# Substitutions in a minibinder against a CpaF/VirB11 family protein

The target is a CpaF/VirB11 family protein from Enterobacterales.

Target sequence: GDMPRFMEKAVEYGKTIFIVGETGSGKTTYMKTLLHSIPRHLRLTTIEDNPEIRFYHHTNYVHLFYPADAGDNAIITPGRLIRANYRMNPDRMLLAEIRGQEAWDALKIVGSGHEGLMTSLHAGSPEECIEGLIDRCYENPDCRNMPFDVLLRKVLKSVDVIVSIDIHGDIRRMSDVYFKP

Starting binder sequence: MSESEEDFELEYDEGGIYVPPSNLEDALQILENILIDMEDEDEEDREELEEIIESAKKAIKRIKRRQ

Co-folded model of the target and the binder:
Amino acid sequence: GDMPRFMEKAVEYGKTIFIVGETGSGKTTYMKTLLHSIPRHLRLTTIEDNPEIRFYHHTNYVHLFYPADAGDNAIITPGRLIRANYRMNPDRMLLAEIRGQEAWDALKIVGSGHEGLMTSLHAGSPEECIEGLIDRCYENPDCRNMPFDVLLRKVLKSVDVIVSIDIHGDIRRMSDVYFKP
Amino acid sequence: MSESEEDFELEYDEGGIYVPPSNLEDALQILENILIDMEDEDEEDREELEEIIESAKKAIKRIKRRQ
């Protein structure tokens, strides 16, 4: 179906958006359909392991790439790119996918007041997204001893919109949407 | 409005930075910020990144001379 006008406004207004779905569900493709709603004058940064995001109408951007298979010994990791990018004060950060401990770095960025984080996560529902974020944060040494209730509160406060993407046959569709009240 | 052929591409074994020509300084600043983030890391890893940064500075100086 058509992308709902609600999501266009969420992007325009800089809401924190998580796109979730299974591998092959089209999460990154859906994220790319939302890019046109980002105001054109804004400073954008992307962080990816596979170059997929391109801007055709935005001129102020930085694309950052990290190796997908780098492990803990890599010089360039997604967590480092998130932290290094935050020091640049981008208007919007597009993180292609959260897979591990960089989840905590992303939440810290949102907690400091940065708007418009858009990212994806491998999860089957908004509830699984929340759980998955918490699990990935615990992979970060900074969070290993953090009480569960504290971390849950931070996650719930930071996430504005969770959109579940599902492919049924050849049709990509939004199957569930969470809004922070 | 084409992104692909006009971007500056800084590629290295463990990643890359792509920016339009107007954002060349952003590419350097990102690398410096990564080095700052690594202050408590192994000296060998820091020296490797410093070499990458120095190479990037040279490349950017060459591009700016061509303006």
């Amino acid at each position: 179906g058509d992308m709902p006008r609600f999501m266009e406004k969420a992007v325009e207004y800089g809401k924190t958006i998580f796109i979730v779905g299974e591998t092959g569900s089209g999460k990154t493709t859906y994220m790319k359909t939302l890019l046109h709603s980002i105001p054109r004058h804004l400073r954008l940064t992307t962080i990816e392991d596979n170059p997929e995001i391109r801007f055709y109408h935005h001129t102020n951007y930085v694309h950052l790439f990290y190796p997908a298979d780098a492990g803990d010994n890599a010089i360039i990791t997604p967590g480092r790119l998130i932290r290094a990018n935050y020091r640049m004060n981008p208007d919007r950060m597009l993180l292609a996918e959260i897979r591990g401990q960089e989840a905590w770095d992303a939440l810290k960025i949102v907690g400091s007041g940065h708007e418009g984080l858009m990212t994806s996560l491998h999860a089957g529902s908004p509830e699984e997204c929340i759980e998955g974020l918490i699990d990935r944060c615990y992979e970060n040494p900074d969070c290993r001893n953090m009480p569960f209730d504290v971390l849950l509160r931070k996650v719930l406060k930071s996430v504005d919109v969770i959109v579940s993407i599902d492919i049924h046959g050849d049709i990509r569709r939004m199957s569930d949407v969470y809004f922070k009240p | 409005m084409s992104e692909s052929e006009e971007d500056f591409e800084l590629e290295y074994d463990e990643g890359g930075i792509y920016v339009p020509p107007s954002n060349l300084e952003d590419a350097l600043q990102i690398l410096e910020n990564i080095l700052i983030d690594m202050e408590d890391e192994d000296e060998e890893d820091r020296e490797e990144l410093e070499e990458i940064i120095e190479s990037a500075k040279k490349a950017i100086k060459r591009i700016k001379r061509r303006q």

All structures and outcomes here are computational predictions, with no experimental confirmation.

Round 1. With the substitutions M1→I and G16→V, the design is predicted to bind far worse than the starting binder, which remains the running best. Binder G16, in strand 2, forms a backbone hydrogen bond with target F65. Valine keeps that bond and adds side-chain contact with F65, while binder I30 loses target N85 and position 1 loses a faint contact with target Y56. A branched residue may fit poorly where glycine sat, although the two substitutions are not separated.

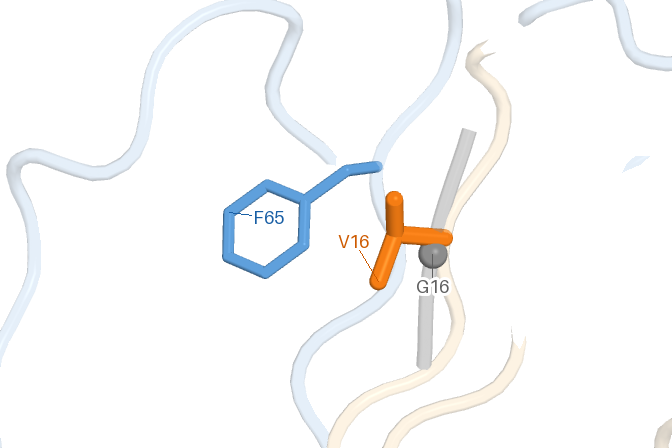
G16→V beside target F65, with the old residue in gray, the new one in orange and the target in blue. In every panel, a dashed line is a polar contact in that particular model; the discussion ignores those that don't recur across predictions.

Round 2. The pair S4→P and N33→L ranks far worse. Binder N33, in helix 1, hydrogen-bonds to the backbone of target A84. Leucine still lies against target A84 and R87 and reaches M88, but its side chain cannot form that bond. In the N-terminal loop, proline makes no stable contact, and neighbouring binder E3 loses target R54, F55 and Y61. Either change could be responsible.

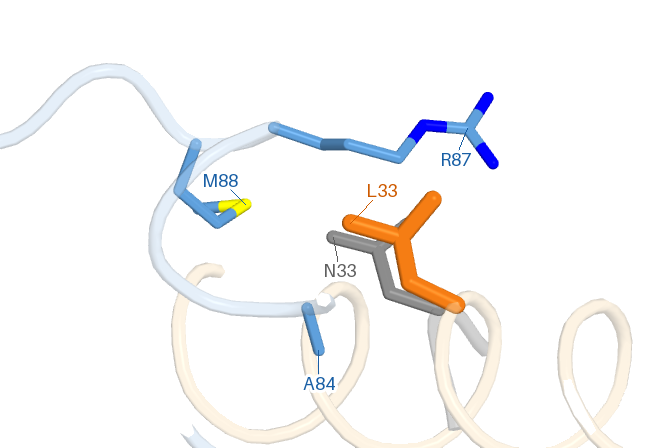
N33→L with target A84, R87 and M88.

Round 3. Combining E9→R and L10→I gives a better predicted binder, which becomes the running best. Both positions lie in binder strand 1, and neither contacts the target consistently before or after. The contacts therefore do not explain the gain.

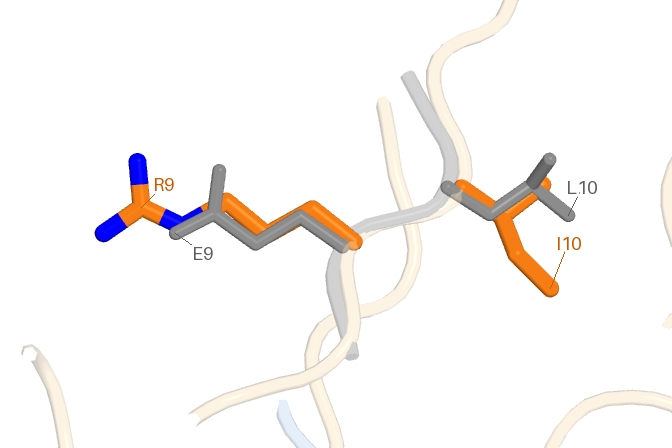
E9→R and L10→I, with no target residue near enough to show.

Round 4. Together, D13→E, I34→M and D37→A are predicted to impair binding severely. Binder D37, in helix 1, forms salt bridges with target R80 and R83, and alanine removes both. Methionine at 34 keeps target I76 and L81 but exchanges R80 for A84, while loop position 13 stays out of contact. The lost charge pairing is a plausible cause, though it is not tested alone.

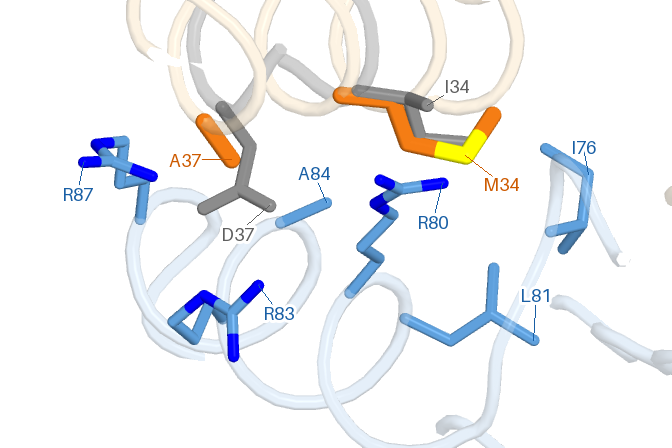
I34→M and D37→A with target I76, R80, L81, R83, A84 and R87.

Round 5. The variant carrying E3→I, G15→E and N23→A ranks far worse. In the running best, binder loop residue N23 hydrogen-bonds to target N60 and the backbone of Y61, whereas binder E3 and G15 only graze target R54 and F65, respectively. The variant cannot be placed reliably on the target, so it offers no new contacts to interpret.

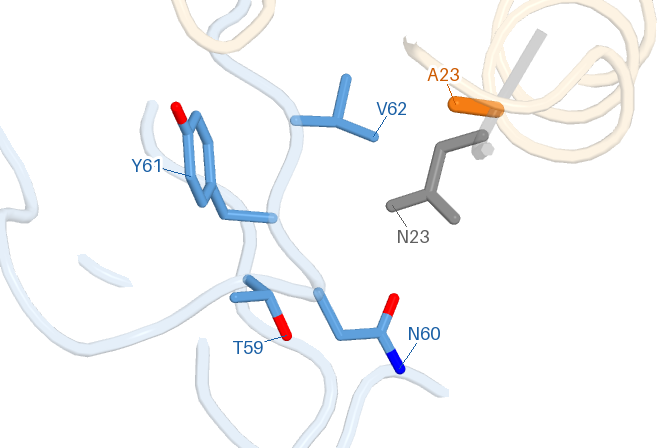
N23→A with target T59, N60, Y61 and V62.

Round 6. Pairing N23→A with D26→P yields a much poorer predicted binder. Alanine gives up the hydrogen bonds to target N60 and Y61. Proline removes the salt bridge to target R43 and only brushes V62 and M88. It may also disturb the start of binder helix 1, further along which D37 stops packing against target R80.

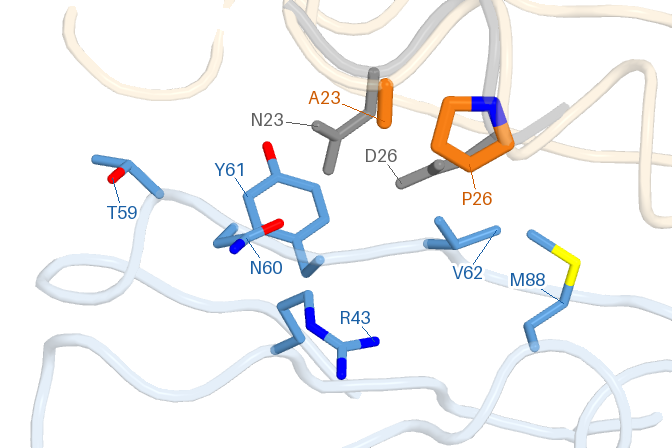
D26→P and N23→A with target R43, N60, Y61, V62 and M88.

Round 7. The substitutions Y12→V and Y18→D are predicted to improve binding, and both are carried forward. In strand 1, valine keeps the contact with target I76 but gives up the tyrosine's hydrogen bond to the backbone of target F65. In strand 2, aspartate retains the backbone bond with target H63 and contact with H63 and F65. Neither ring appears necessary, but the reason for the gain is unclear: binder I34 loses target L81, and binder E14 approaches the like-charged target D69.

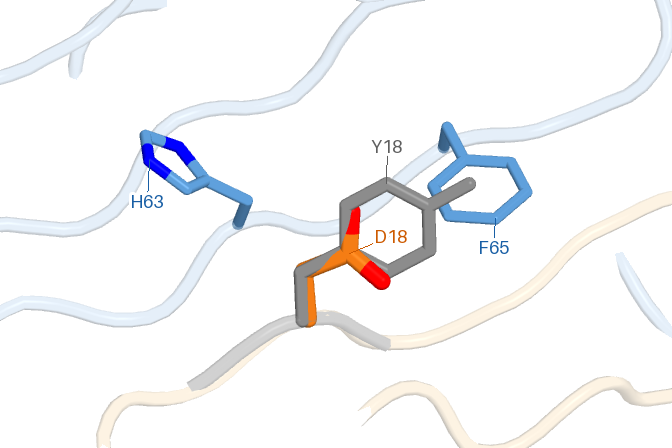
Y18→D with target H63 and F65.

Round 8. With D7→Y, V12→D and D26→W, the design is predicted to bind far worse. Tryptophan spreads over target R43 to T45, N60 to V62 and M88, but forfeits the R43 salt bridge, and binder N23 trades its bond with target N60 for one to the T59 backbone. Aspartate at 12 loses the hydrophobic contact with target I76, while tyrosine at 7 still hydrogen-bonds to target Y61. The broader packing apparently fails to offset these losses.

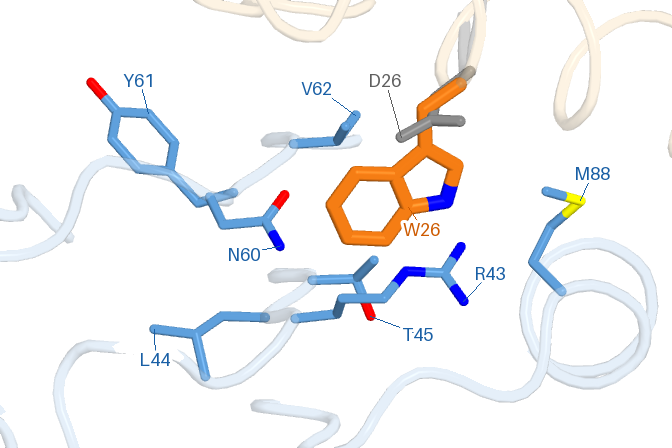
D26→W with target R43, L44, T45, N60, Y61, V62 and M88.

Round 9. The loop substitutions D13→P and N23→L rank far worse. Proline makes firmer contact with target I75. Leucine rests against target N60 and Y61 without the asparagine's hydrogen bonds. Taken with rounds 5 and 6, this suggests that position 23 needs a polar group, although proline could also distort its own loop.

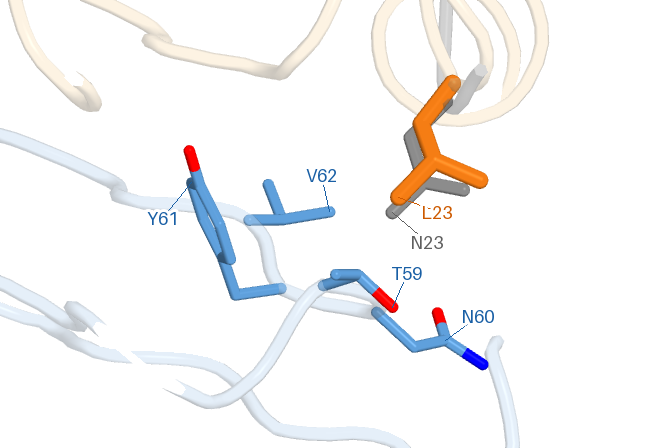
N23→L with target T59, N60, Y61 and V62.

Round 10. Introducing F8→L and I52→V leaves predicted binding about the same, and neither is kept. The positions, in binder strand 1 and helix 2, have no lasting target contact with either side chain. Binder V12 gains contact with target I75, without evident benefit.

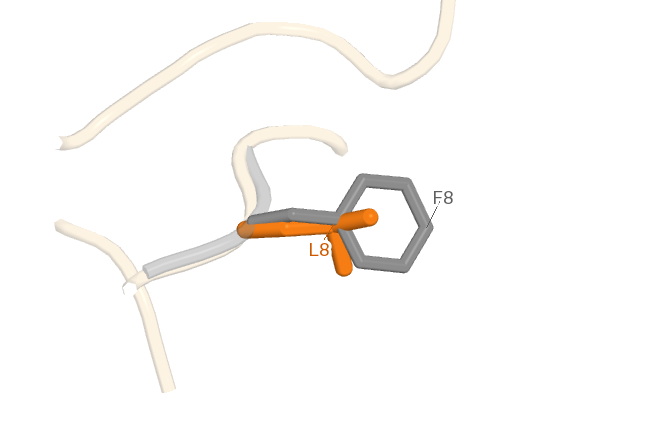
F8→L, with no target residue near enough to show.

Round 11. The combination of S2→T, I17→L and D26→N is a far poorer predicted binder. Binder I17 originally sits against target L64, and binder D26 pairs with target R43. The binder now shifts, placing leucine on target M174 to D176 and asparagine on target F179 to P181, and helix 1 loses its packing against target R80. Position 2 remains unengaged. Shape at 17 or charge at 26 may help hold the original placement.

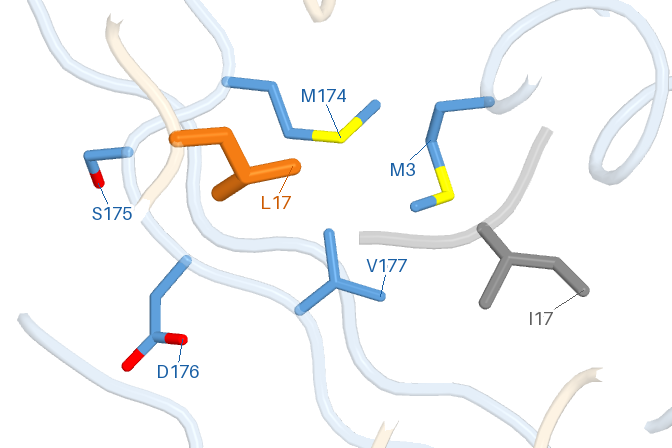
I17→L with target M3, M174, S175, D176 and V177, with the old binder superimposed on the new pose.

Round 12. Making I17→L, N23→P and S55→R is predicted to impair binding greatly. The binder again moves: leucine loses target L64, and proline touches target N60 without hydrogen bonding. Binder F8 takes over from V12 on target I76, and position 55 in helix 2 stays off the interface. Both shifted variants contain I17→L, which suggests, without proving, that isoleucine's branching matters.

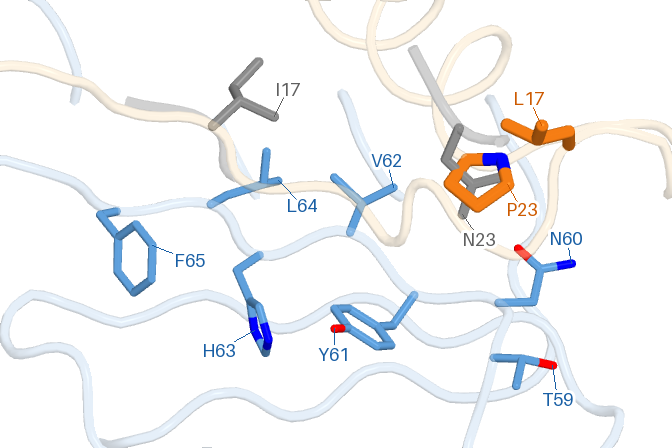
N23→P and I17→L along target residues T59 to F65.

Round 13. A design with E14→Y, G16→N and D37→A ranks far worse. Position 14 loses target P67, position 16 loses its backbone bond with target F65, and alanine again removes the salt bridges to target R80 and R83. Binder D42 replaces E41 as a partner for target R80. Neither this nor removing the like charge near target D69 appears to compensate.

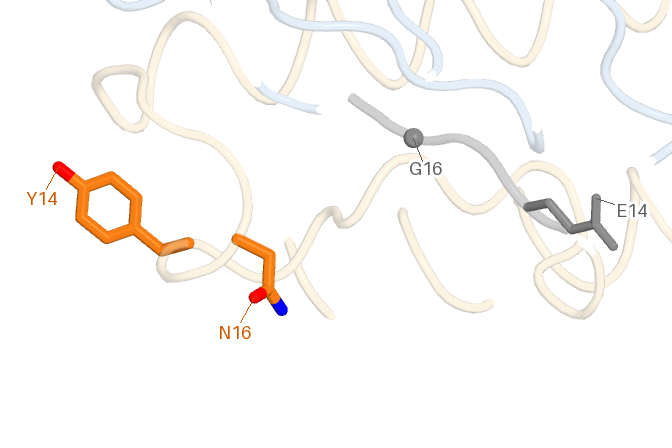
G16→N and E14→Y, with the old binder superimposed on the new pose and no target residue near enough to show.

Round 14. With E3→M and D7→V, the design ranks about the same, so the running best stands. Binder D7 hydrogen-bonds to target Y61 and lies against it, whereas valine scarcely reaches it. Position 3 has no stable contact in either form. This loop's hold on target Y61 thus seems dispensable.

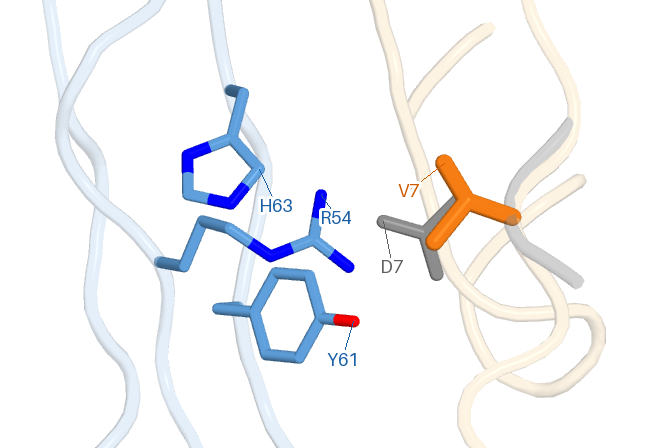
D7→V with target R54, Y61 and H63.

Round 15. The pair M1→Q and D45→I is predicted to bind about equally well and is not retained. In helix 2, binder D45 contacts target I75, while isoleucine only skims target N73 and I75. Binder V12 and L49 gain contact with I75, perhaps making up the difference. Position 1 stays free of the target.

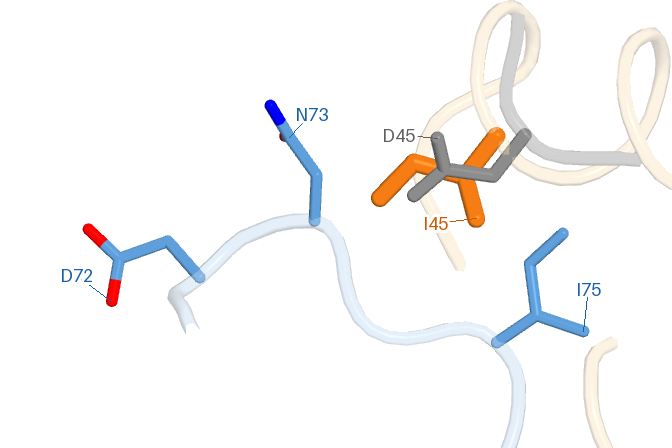
D45→I with target D72, N73 and I75.

Round 16. Together, M1→L, N33→D and E48→F leave the ranking essentially unchanged and are not adopted. Aspartate stays against target A84 and R87 but loses the bond to the A84 backbone, so that loss alone probably does not explain round 2. Phenylalanine in helix 2 contacts target I75 as glutamate did, and position 1 still makes no lasting contact.

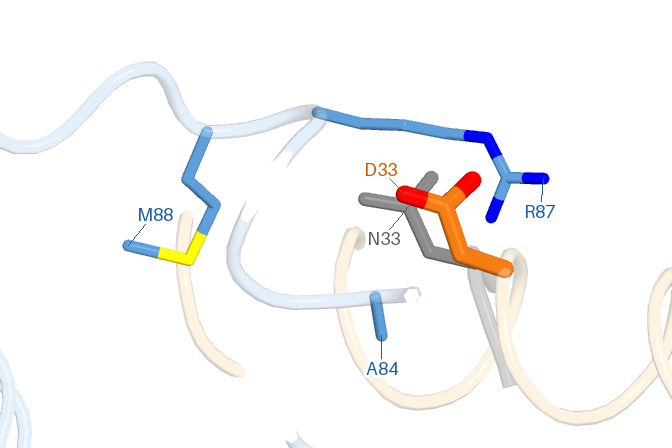
N33→D with target A84, R87 and M88.

Round 17. The variant with M1→H, E3→Y and P20→F is predicted to bind worse. Histidine gains a backbone bond with target F55 and contact with Y61, phenylalanine keeps the proline's contact with Y61, and tyrosine finds no partner. Meanwhile, binder D7 loses target Y61 and binder E14 loses target P67. Crowding around Y61 or loss of the proline's rigidity may contribute.

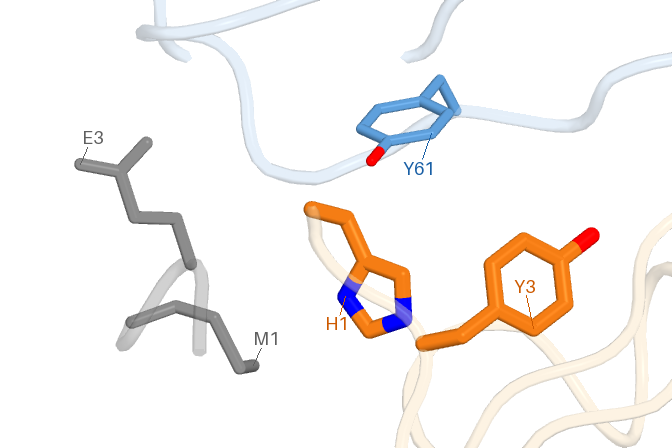
M1→H and E3→Y with target Y61, with the old binder superimposed on the new pose.

Round 18. Combining D7→G, F8→L and D42→Y gives a better predicted binder and a new running best. None of the new residues contacts the target steadily, and glycine relinquishes target Y61. Binder S22 gains a hydrogen bond to the backbone of target T59, binder N23 settles against target N60 while losing its bond to Y61, and binder V12 reaches target I75. The benefit may be indirect and cannot be assigned to one substitution.

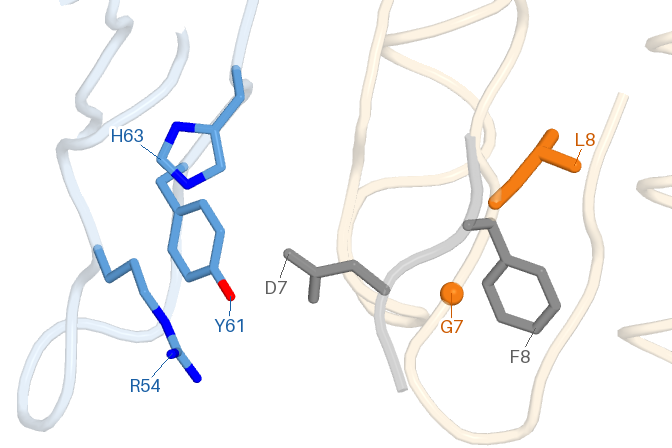
D7→G and F8→L with target R54, Y61 and H63.

The round 18 design is the best overall, carrying D7→G, F8→L, E9→R, L10→I, Y12→V, Y18→D and D42→Y. It ranks far better than the start, and its interface is modelled with confidence.

Final binder sequence: MSESEEGLRIEVDEGGIDVPPSNLEDALQILENILIDMEDEYEEDREELEEIIESAKKAIKRIKRRQ

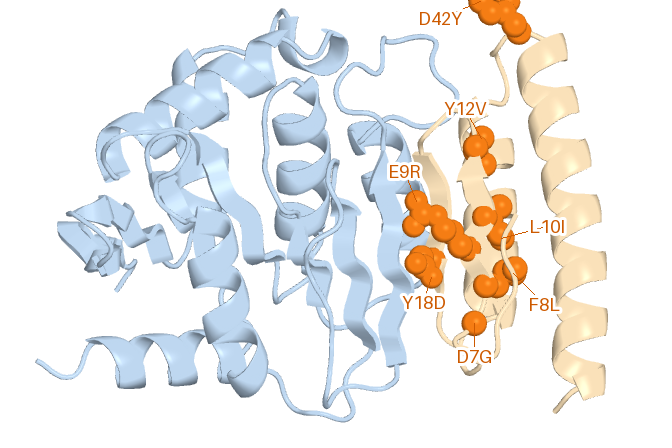
The final complex, with the target in pale blue, the binder in pale orange and side chains that differ from the start as orange spheres.

The predictions favor a binder whose second strand pairs with the target's strand, through backbone bonds from binder positions 16 and 18 to target F65 and H63. Glycine is preferred at 16 and isoleucine at 17, against target L64, whereas position 18 needs no aromatic ring. Binder V19 and P20 cover target V62 and Y61, and a hydrogen-bonding asparagine at 23 suits target N60.

Along helix 1, the predictions favor acidic side chains at 26, facing target R43, and at 37, facing target R80 and R83. Hydrophobic binder residues I30, I34 and M38, together with V12 in strand 1, cover target L64, I75, I76 and M88.

Changes to avoid include larger residues at binder position 16, leucine at 17, nonpolar residues at 23 and loss of charge at 26 or 37, although each is inferred from variants with several substitutions. Extra packing is no reliable substitute for polar interactions. The designs predicted to bind better keep all of these residues and differ mostly in and around strand 1.